Client: My target is UDP-N-acetylglucosamine 2-epimerase from Vibrio, possibly just one domain of it: TLPDRANGNTIVDTIQLASSINKLSTNSISDKQERYATVSLHRFETISNISGLKKIVELIEKLTNVIQVKFILHPPTREALKKNGLYRTLENNINLDLIPRMTFLNFNKLISKSEFMVTDGGSNQEECAFLGIPCLVIRNETERKDGLGDNAVLSYFDYNVIDSFIENYSEYRRPSKVLKRSPSEIIIDNVTKSL

My starting nanobody is: QVKLQESGGGLVQPGESLTLSCAVSVRPFLLFRLGWYRQAPGKQREMVASILGNFKTEYLDSVKGRFTVSRDNTKNTVKLQMNSLKPEDTAIYYCNAEYDWGSNKYDYWGQGTQVTVSS

Predicted starting complex, target first:
Amino acid sequence: TLPDRANGNTIVDTIQLASSINKLSTNSISDKQERYATVSLHRFETISNISGLKKIVELIEKLTNVIQVKFILHPPTREALKKNGLYRTLENNINLDLIPRMTFLNFNKLISKSEFMVTDGGSNQEECAFLGIPCLVIRNETERKDGLGDNAVLSYFDYNVIDSFIENYSEYRRPSKVLKRSPSEIIIDNVTKSL
Amino acid sequence: QVKLQESGGGLVQPGESLTLSCAVSVRPFLLFRLGWYRQAPGKQREMVASILGNFKTEYLDSVKGRFTVSRDNTKNTVKLQMNSLKPEDTAIYYCNAEYDWGSNKYDYWGQGTQVTVSS
């Protein structure tokens, strides 16, 4: 019988496991990578029309004037950008890495090394709160409270809020909540809880 | 108040160097494109060099390799190192801070500093 989500935080356990696995695979040389921000913007409301797509492109271009950007490009977003003639602009931006959708392990690693994250996804908000990564949430409202008032800022699509975050993002960095446990210990604990 | 205050202009001989500096009080500083423009008598103002918060630069073709723009995001300054100066470089040099985001456009200018290269 699968564990009830109400009896535990399976998202937090999953983040913990991924972080522990990624820590074991850490190579001392990977620290040569430049500073970057991670962007994941893919909500249906945003990508379903050209106005929303243009706002995504505008924000990304603004960010690339400040820092290297790794844009996690979900297939529906990629196709929408191509259909509306906006993809080539992004492809030509040398400060922008267009990154295909990736595994949870690789994504956890990417986020954990980011200067900050810009997202419209609730799961990313939760991940950043757990990892202590400054997080700008591109939404008018959110039912999720994870990190708000701490590492995360709700933008309300307000340019002044966005500008303030970009200028001051380091103030929102927090210690990671990842516990120092091996993947074996985490898996064993999760199996035990399920019984 | 926004202030852009240039310094470092003067009279030099051909082949000599000058460094222009500009103290810039715009906020948010990191988001502004900073740069230098120049205007010789009877000519239109032209962009000489610009620099973004990520240190990406752009130069007028005739100054590439001779001029270097830099910015200090901690001290809120932008500098123009001008080497191998030529009489054609004689102009008033203006510090500029430009920001264009959404429907807002901000375009701030210093009062200028004279650079004269003797013929």
């Amino acid at each position: 019988t699968l564990p009830d989500r109400a009896n535990g935080n399976t998202i937090v356990d999953t983040i913990q496991l991924a972080s522990s696995i990624n820590k074991l695979s850490t190579n001392s040389i990977s620290d040569k990578q430049e500073r970057y921000a991670t962007v994941s913007l893919h909500r249906f409301e945003t990508i379903s029309n050209i106005s929303g797509l243009k706002k995504i492109v505008e924000l990304i271009e603004k960010l690339t004037n400040v820092i290297q950007v790794k844009f996690i490009l979900h297939p529906p977003t990629r196709e929408a950008l191509k259909k509306n003639g906006l993809y080539r602009t992004l492809e030509n931006n040398i400060n922008l890495d267009l990154i295909p959708r990736m595994t949870f392990l690789n994504f956890n690693k990417l986020i954990s090394k980011s200067e900050f994250m810009v997202t419209d996804g609730g799961s990313n908000q939760e991940e950043c709160a757990f990892l202590g990564i400054p997080c700008l949430v591109i939404r008018n409202e959110t039912e999720r409270k994870d990190g708000l008032g701490d590492n995360a800022v709700l933008s309300y699509f307000d340019y002044n809020v966005i500008d303030s975050f970009i200028e001051n993002y380091s103030e929102y960095r927090r210690p990671s909540k990842v516990l120092k446990r091996s993947p074996s210990e985490i898996i064993i604990d999760n199996v035990t809880k399920s019984l | 108040q926004v202030k852009l205050q240039e310094s470092g202009g003067g009279l030099v001989q051909p082949g000599e160097s000058l460094t222009l500096s500009c103290a810039v009080s715009v906020r948010p500083f990191l988001l502004f494109r900073l740069g230098w423009y120049r205007q010789a008598p009877g000519k239109q103002r032209e962009m000489v060099a610009s620099i973004l918060g990520n240190f990406k630069t752009e130069y007028l073709d005739s100054v590439k390799g001779r001029f270097t723009v830099s910015r200090d995001n901690t001290k809120n300054t932008v500098k123009l190192q001008m080497n191998s100066l030529k009489p054609e470089d004689t102009a008033i040099y203006y510090c500029n801070a430009e920001y264009d985001w959404g429907s807002n456009k901000y375009d701030y200018w210093g009062q200028g500093t004279q650079v004269t290269v003797s013929s």

Which site are we discussing?

Consultant: A mostly helical patch comprising target residues between Glu58 and Gln68, those between Tyr159 and Glu167, and Asn95 in a loop. All structures and binding outcomes here are computed, not measured. Numbering runs sequentially along each chain, without an antibody scheme. Each step is compared with the parent, the best design so far.

Client: The first step changes Tyr99 to Leu in the binder's CDR3. The starting design has no reliable placement, so the tyrosine has no known contacts. Would you keep this variant or drop it?

Consultant: Drop it; predicted binding suffers. The variant cannot be placed reliably either, so no contacts explain the difference.

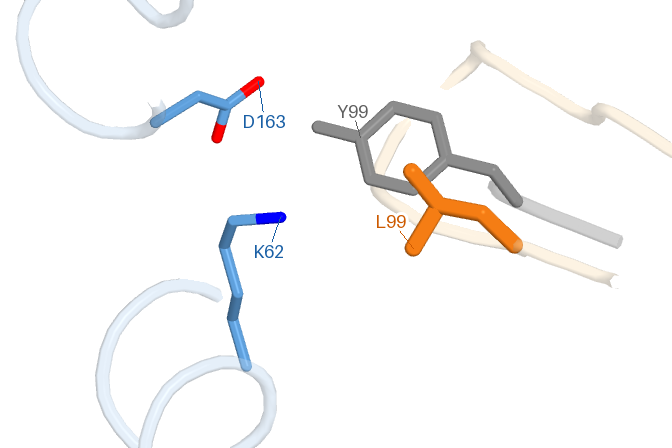
Tyr99 to Leu near target Lys62 and Asp163, with the old side chain gray, the new one orange and target residues blue. The close-ups each come from a single predicted structure, whose polar contacts are dashed; the discussion ignores those that don't recur across predictions.

Client: Any binding penalty from Lys56 to Asn, in CDR2 of that same unplaced parent?

Consultant: None; it's a predicted bonus, and this becomes the parent. The nanobody now settles into a pose, with Asn56 just grazing target Asn65. A short, neutral amide may fit this polar edge better than a long, charged lysine, though so light a contact explains little.

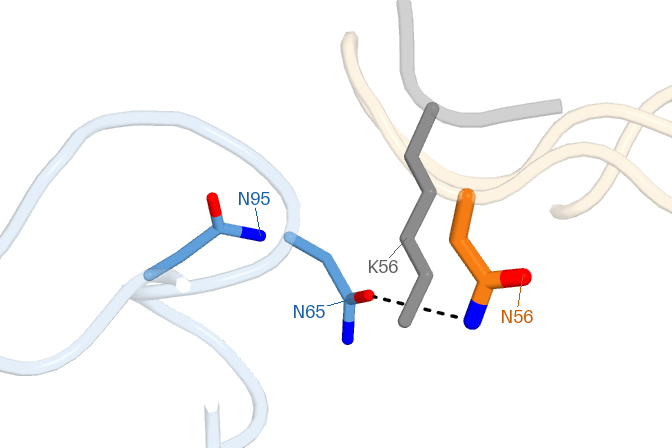
Lys56 to Asn, with target Asn65 and Asn95.

Client: In this parent, Tyr99 hydrogen-bonds to target Asp163 and rests against it. Would ordering Tyr99 to Trp give me a better binder?

Consultant: No, a far worse one is predicted, with no dependable pose. Tryptophan is aromatic too, but it is bulkier and lacks the hydroxyl that probably reaches the aspartate.

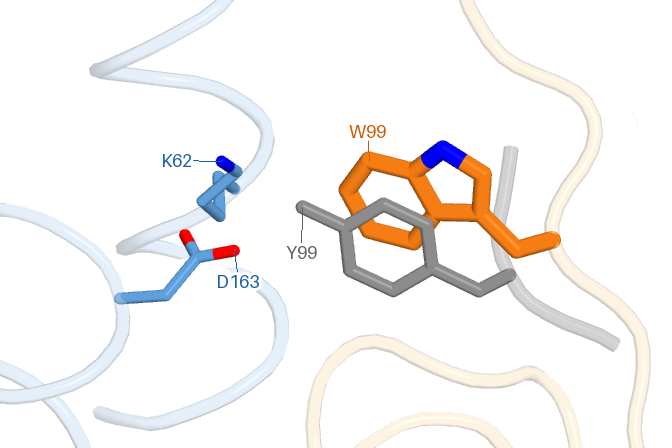
Tyr99 to Trp, laid onto the parent's pose, with target Lys62 and Asp163.

Client: Leu30 in CDR1 lies against target Val66. I claim that Leu30 to Arg binds about as well as the parent. True or false?

Consultant: False; the variant is expected to bind far worse, and its placement becomes uncertain. Leucine against valine is a hydrophobic match, which a charged side chain probably spoils.

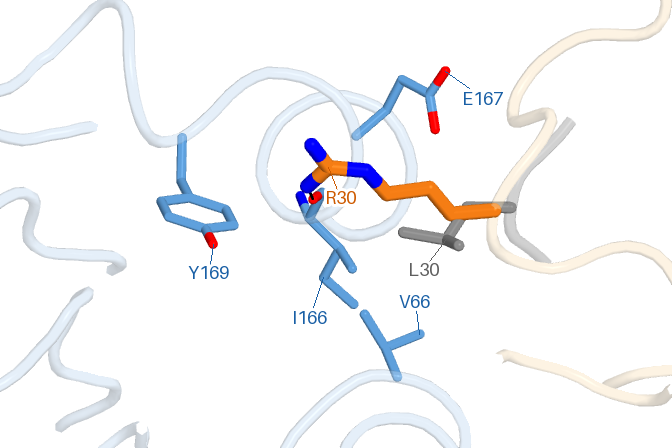
Leu30 to Arg, with target Val66, Ile166, Glu167 and Tyr169.

Client: Pro28, also in CDR1, sits against target Asp163 and Glu167. Is Pro28 to Arg better, worse or the same?

Consultant: Much worse in the predictions, with no settled pose. Arginine might seem suited to acidic neighbours, but proline is compact and restricts the backbone. The loop may need that shape more than a positive charge.

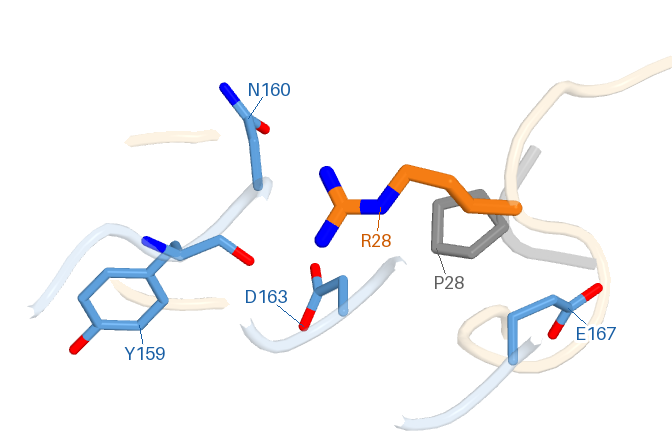
Pro28 to Arg, laid onto the parent's pose, with target Tyr159, Asn160, Asp163 and Glu167.

Client: Back to Tyr99 and its hydrogen bond with target Asp163. Does Tyr99 to Asp leave binding intact?

Consultant: No, it severely impairs predicted binding, and no clear pose remains. The substitution removes the ring and the hydrogen-bond donor, and probably brings like charges together.

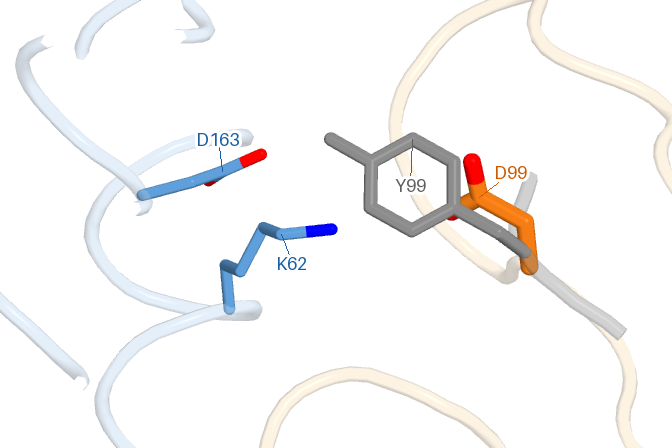
Tyr99 to Asp, with target Lys62 and Asp163.

Client: Binder Asn56 only brushes target Asn65. Would you keep or drop Asn56 to Ile?

Consultant: Drop it; modelled binding suffers and the pose becomes unreliable. Asparagine outperforms both lysine and isoleucine here, which suggests a preference for a small, neutral, polar side chain.

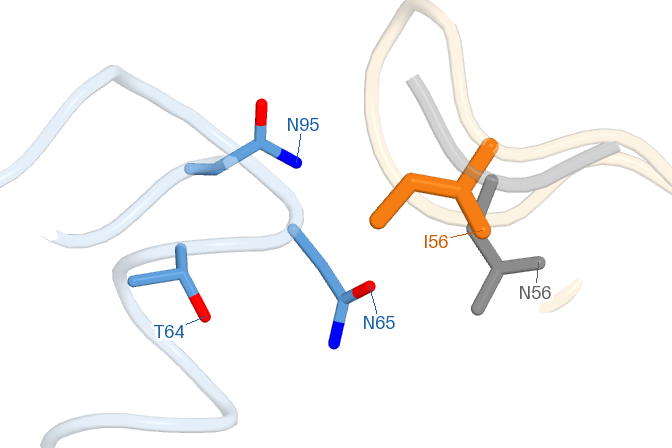
Asn56 to Ile, laid onto the parent's pose, with target Thr64, Asn65 and Asn95.

Client: Gly102 in CDR3 hydrogen-bonds through its backbone to target Glu58. Any penalty from Gly102 to Leu?

Consultant: Yes, a large predicted penalty, and the nanobody no longer docks convincingly. Although the bond uses the backbone, forming it may take a turn or a close approach that glycine allows and leucine obstructs.

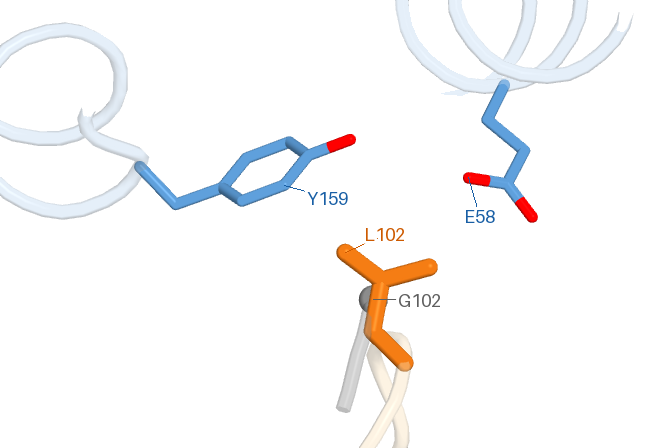
Gly102 to Leu, with target Glu58 and Tyr159.

Client: Tyr99 still leans on target Asp163 and hydrogen-bonds to it. Would ordering Tyr99 to Lys get me a better binder?

Consultant: No, the prediction is a much worse binder without a stable placement. Lysine could pair with aspartate, but target Lys62 is nearby too. Since Leu, Trp, Asp and Lys all fall short, the position seems to need tyrosine's particular combination of ring size and hydroxyl.

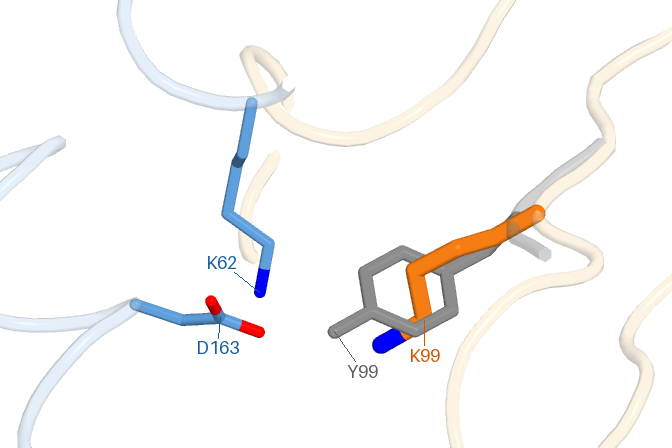
Tyr99 to Lys, laid onto the parent's pose, with target Lys62 and Asp163.

Client: Asn104 in CDR3 makes no consistent contact with the target. I claim Asn104 to Leu binds about as well as the parent. True or false?

Consultant: False; the variant is predicted to bind better, and it becomes the parent, retaining Asn56. Leu104 lies against target Tyr159, whose ring is a natural partner for a hydrophobic side chain. Elsewhere, binder Leu30 gains contact with target Glu167, binder Leu31 with target Ile166, and binder Asn54 with target Val66. The leucine may therefore help seat the whole interface.

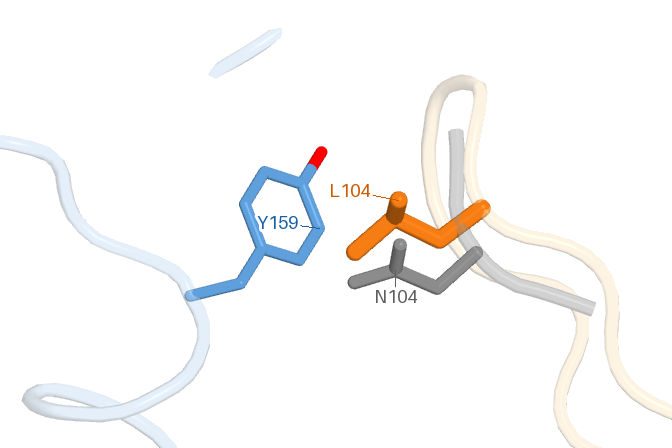
Asn104 to Leu, with target Tyr159.

Client: Phe55 in CDR2 forms a backbone-to-backbone hydrogen bond with target Asn65 and nestles against Asn65, Val66 and Ile67. Is Phe55 to Tyr better, worse or the same?

Consultant: Far worse, as computed, and the pose is no longer trustworthy. Only a hydroxyl is added, so the ring's tip may have little room or no suitable polar partner.

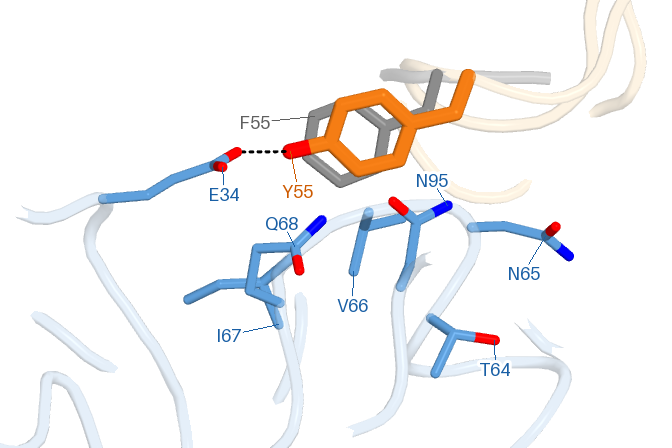
Phe55 to Tyr, with target Asn65, Val66, Ile67 and Asn95 among the residues drawn.

Client: Next door, Asn54 has its own backbone-to-backbone bond with target Asn65. It also touches target Val66 and hydrogen-bonds to that residue's backbone. Does Asn54 to Val leave binding intact?

Consultant: Yes, and it improves predicted binding, so Val54 joins Asn56 and Leu104 in the parent. The backbone bond with Asn65 and the contact with Val66 remain, while the hydrogen bond to Val66 disappears. Hydrophobic contact between the valines is apparently worth more than that bond.

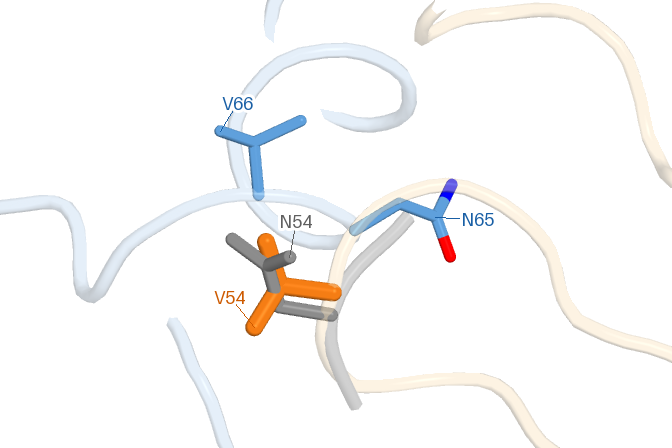
Asn54 to Val, with target Asn65 and Val66.

Client: In this new parent, Phe55 keeps its contacts and also reaches target Asn95. Would you keep or drop Phe55 to Tyr now?

Consultant: Drop it; predicted binding again suffers badly. This time there is a pose, and Tyr55 retains the backbone bond and all of phenylalanine's neighbours. The losses are elsewhere: binder Pro28 leaves target Ser164, binder Trp101 leaves target Glu61, and binder Leu104 leaves target Tyr159. Accommodating the hydroxyl may shift the nanobody enough to loosen the other loops.

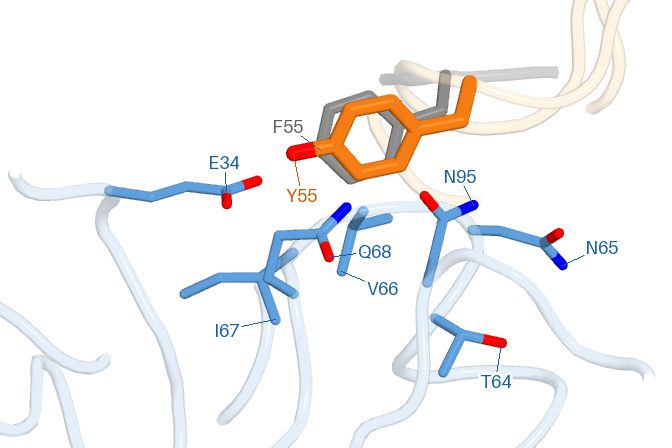
Phe55 to Tyr in the Val54 parent, with target Asn65, Val66, Ile67 and Asn95 among the residues drawn.

Client: Leu52 in CDR2 rests on target Asn65. Any penalty from Leu52 to Phe?

Consultant: Yes, a heavy one is predicted, with no credible pose. The larger ring may crowd Asn65, on which binder Val54 and Phe55 rely for their backbone bonds.

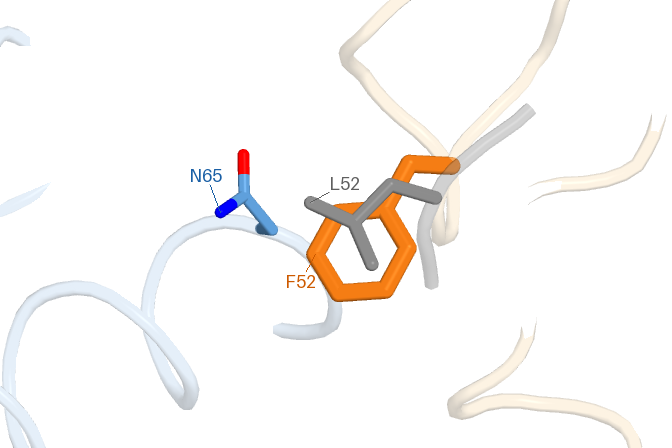
Leu52 to Phe, with target Asn65.

Client: At that same contact with target Asn65, would ordering Leu52 to Ile give me a better binder?

Consultant: No, it is expected to be far worse, and it cannot be placed with confidence either. Isoleucine matches leucine in size but branches nearer the backbone. Taken with phenylalanine, this suggests that shape matters here and hydrophobicity alone is insufficient.

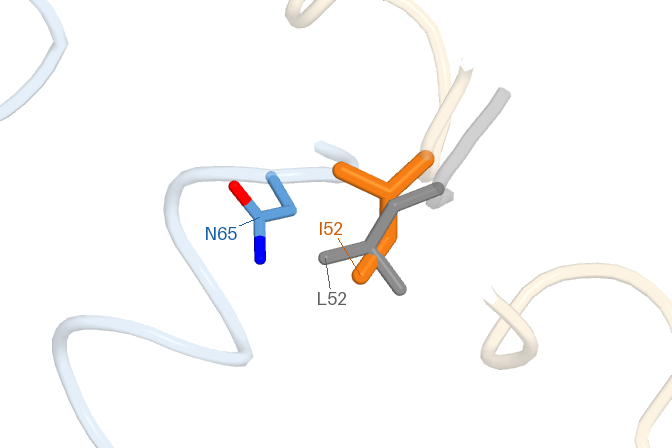
Leu52 to Ile, with target Asn65.

Client: Trp101 in CDR3 lies across target Glu58, Glu61, Lys62 and Tyr159. I claim Trp101 to Leu binds about as well as the parent. True or false?

Consultant: False; modelled binding is much worse and the pose is lost. Glutamate and lysine have nonpolar stems that a broad indole ring can cover. Leucine is probably too small to span them and reach the tyrosine.

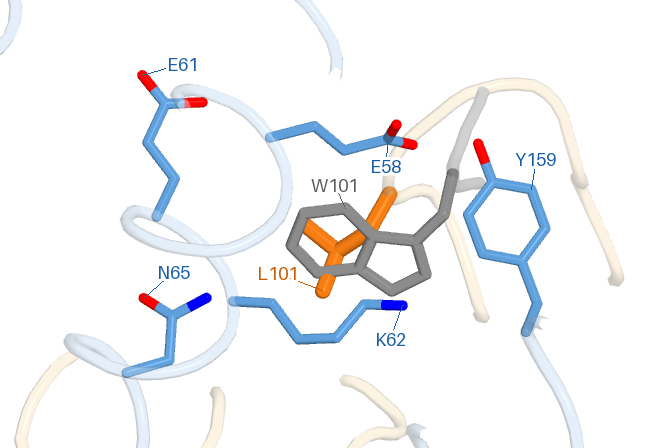
Trp101 to Leu, with target Glu58, Glu61, Lys62, Asn65 and Tyr159.

Client: Tyr106 in CDR3 has no lasting contact with the target. Is Tyr106 to Ser better, worse or the same?

Consultant: Worse, by prediction. Serine makes no lasting contact either, so the interface doesn't explain it. The tyrosine may support the loop from within the nanobody.

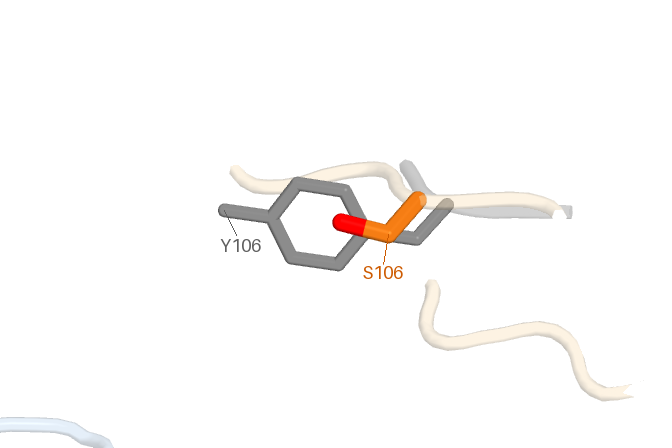
Tyr106 to Ser, with no target residue close enough to be drawn.

Client: Which design is best overall?

Consultant: The one carrying Lys56 to Asn, Asn104 to Leu and Asn54 to Val: QVKLQESGGGLVQPGESLTLSCAVSVRPFLLFRLGWYRQAPGKQREMVASILGVFNTEYLDSVKGRFTVSRDNTKNTVKLQMNSLKPEDTAIYYCNAEYDWGSLKYDYWGQGTQVTVSS

It is predicted to bind far better than the start, although confidence in its interface is only moderate.

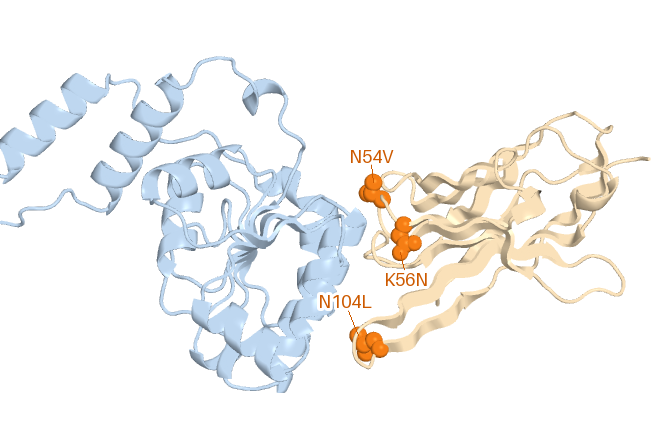
The final complex, with the target pale blue, the binder pale orange and the side chains that differ from the start as orange spheres.

Client: What does this target want from a binder?

Consultant: The predictions favor closely fitted hydrophobic side chains supported by well-placed hydrogen bonds.

In CDR1, they favor compact Pro28 against target Asn160, Asp163 and Ser164, and nonpolar Leu30 against target Val66. Binder Phe29 and Leu30 make backbone hydrogen bonds to target Glu167, while binder Leu31 touches target Lys62, Asp163 and Ile166, though no step varies positions 29 or 31.

CDR2 gathers around target Asn65. The predictions favor leucine's shape at 52, a small hydrophobic valine at 54 and a ring without a hydroxyl at 55. They also favor asparagine at 56, which hydrogen-bonds to Asn65 in the final design.

In CDR3, they favor Tyr99, now hydrogen-bonded to target Lys62 and Asp163, along with broad Trp101 and Gly102 beside target Glu58. Hydrophobic Leu104 joins Tyr99 and Trp101 around target Tyr159, and Tyr106 is worth retaining despite having no steady target contact.

They argue against adding charge at 28, 30 or 99, adding bulk at 102 and shrinking 101. Even conservative substitutions, such as Leu52 to Ile or Phe55 to Tyr, carry large predicted costs.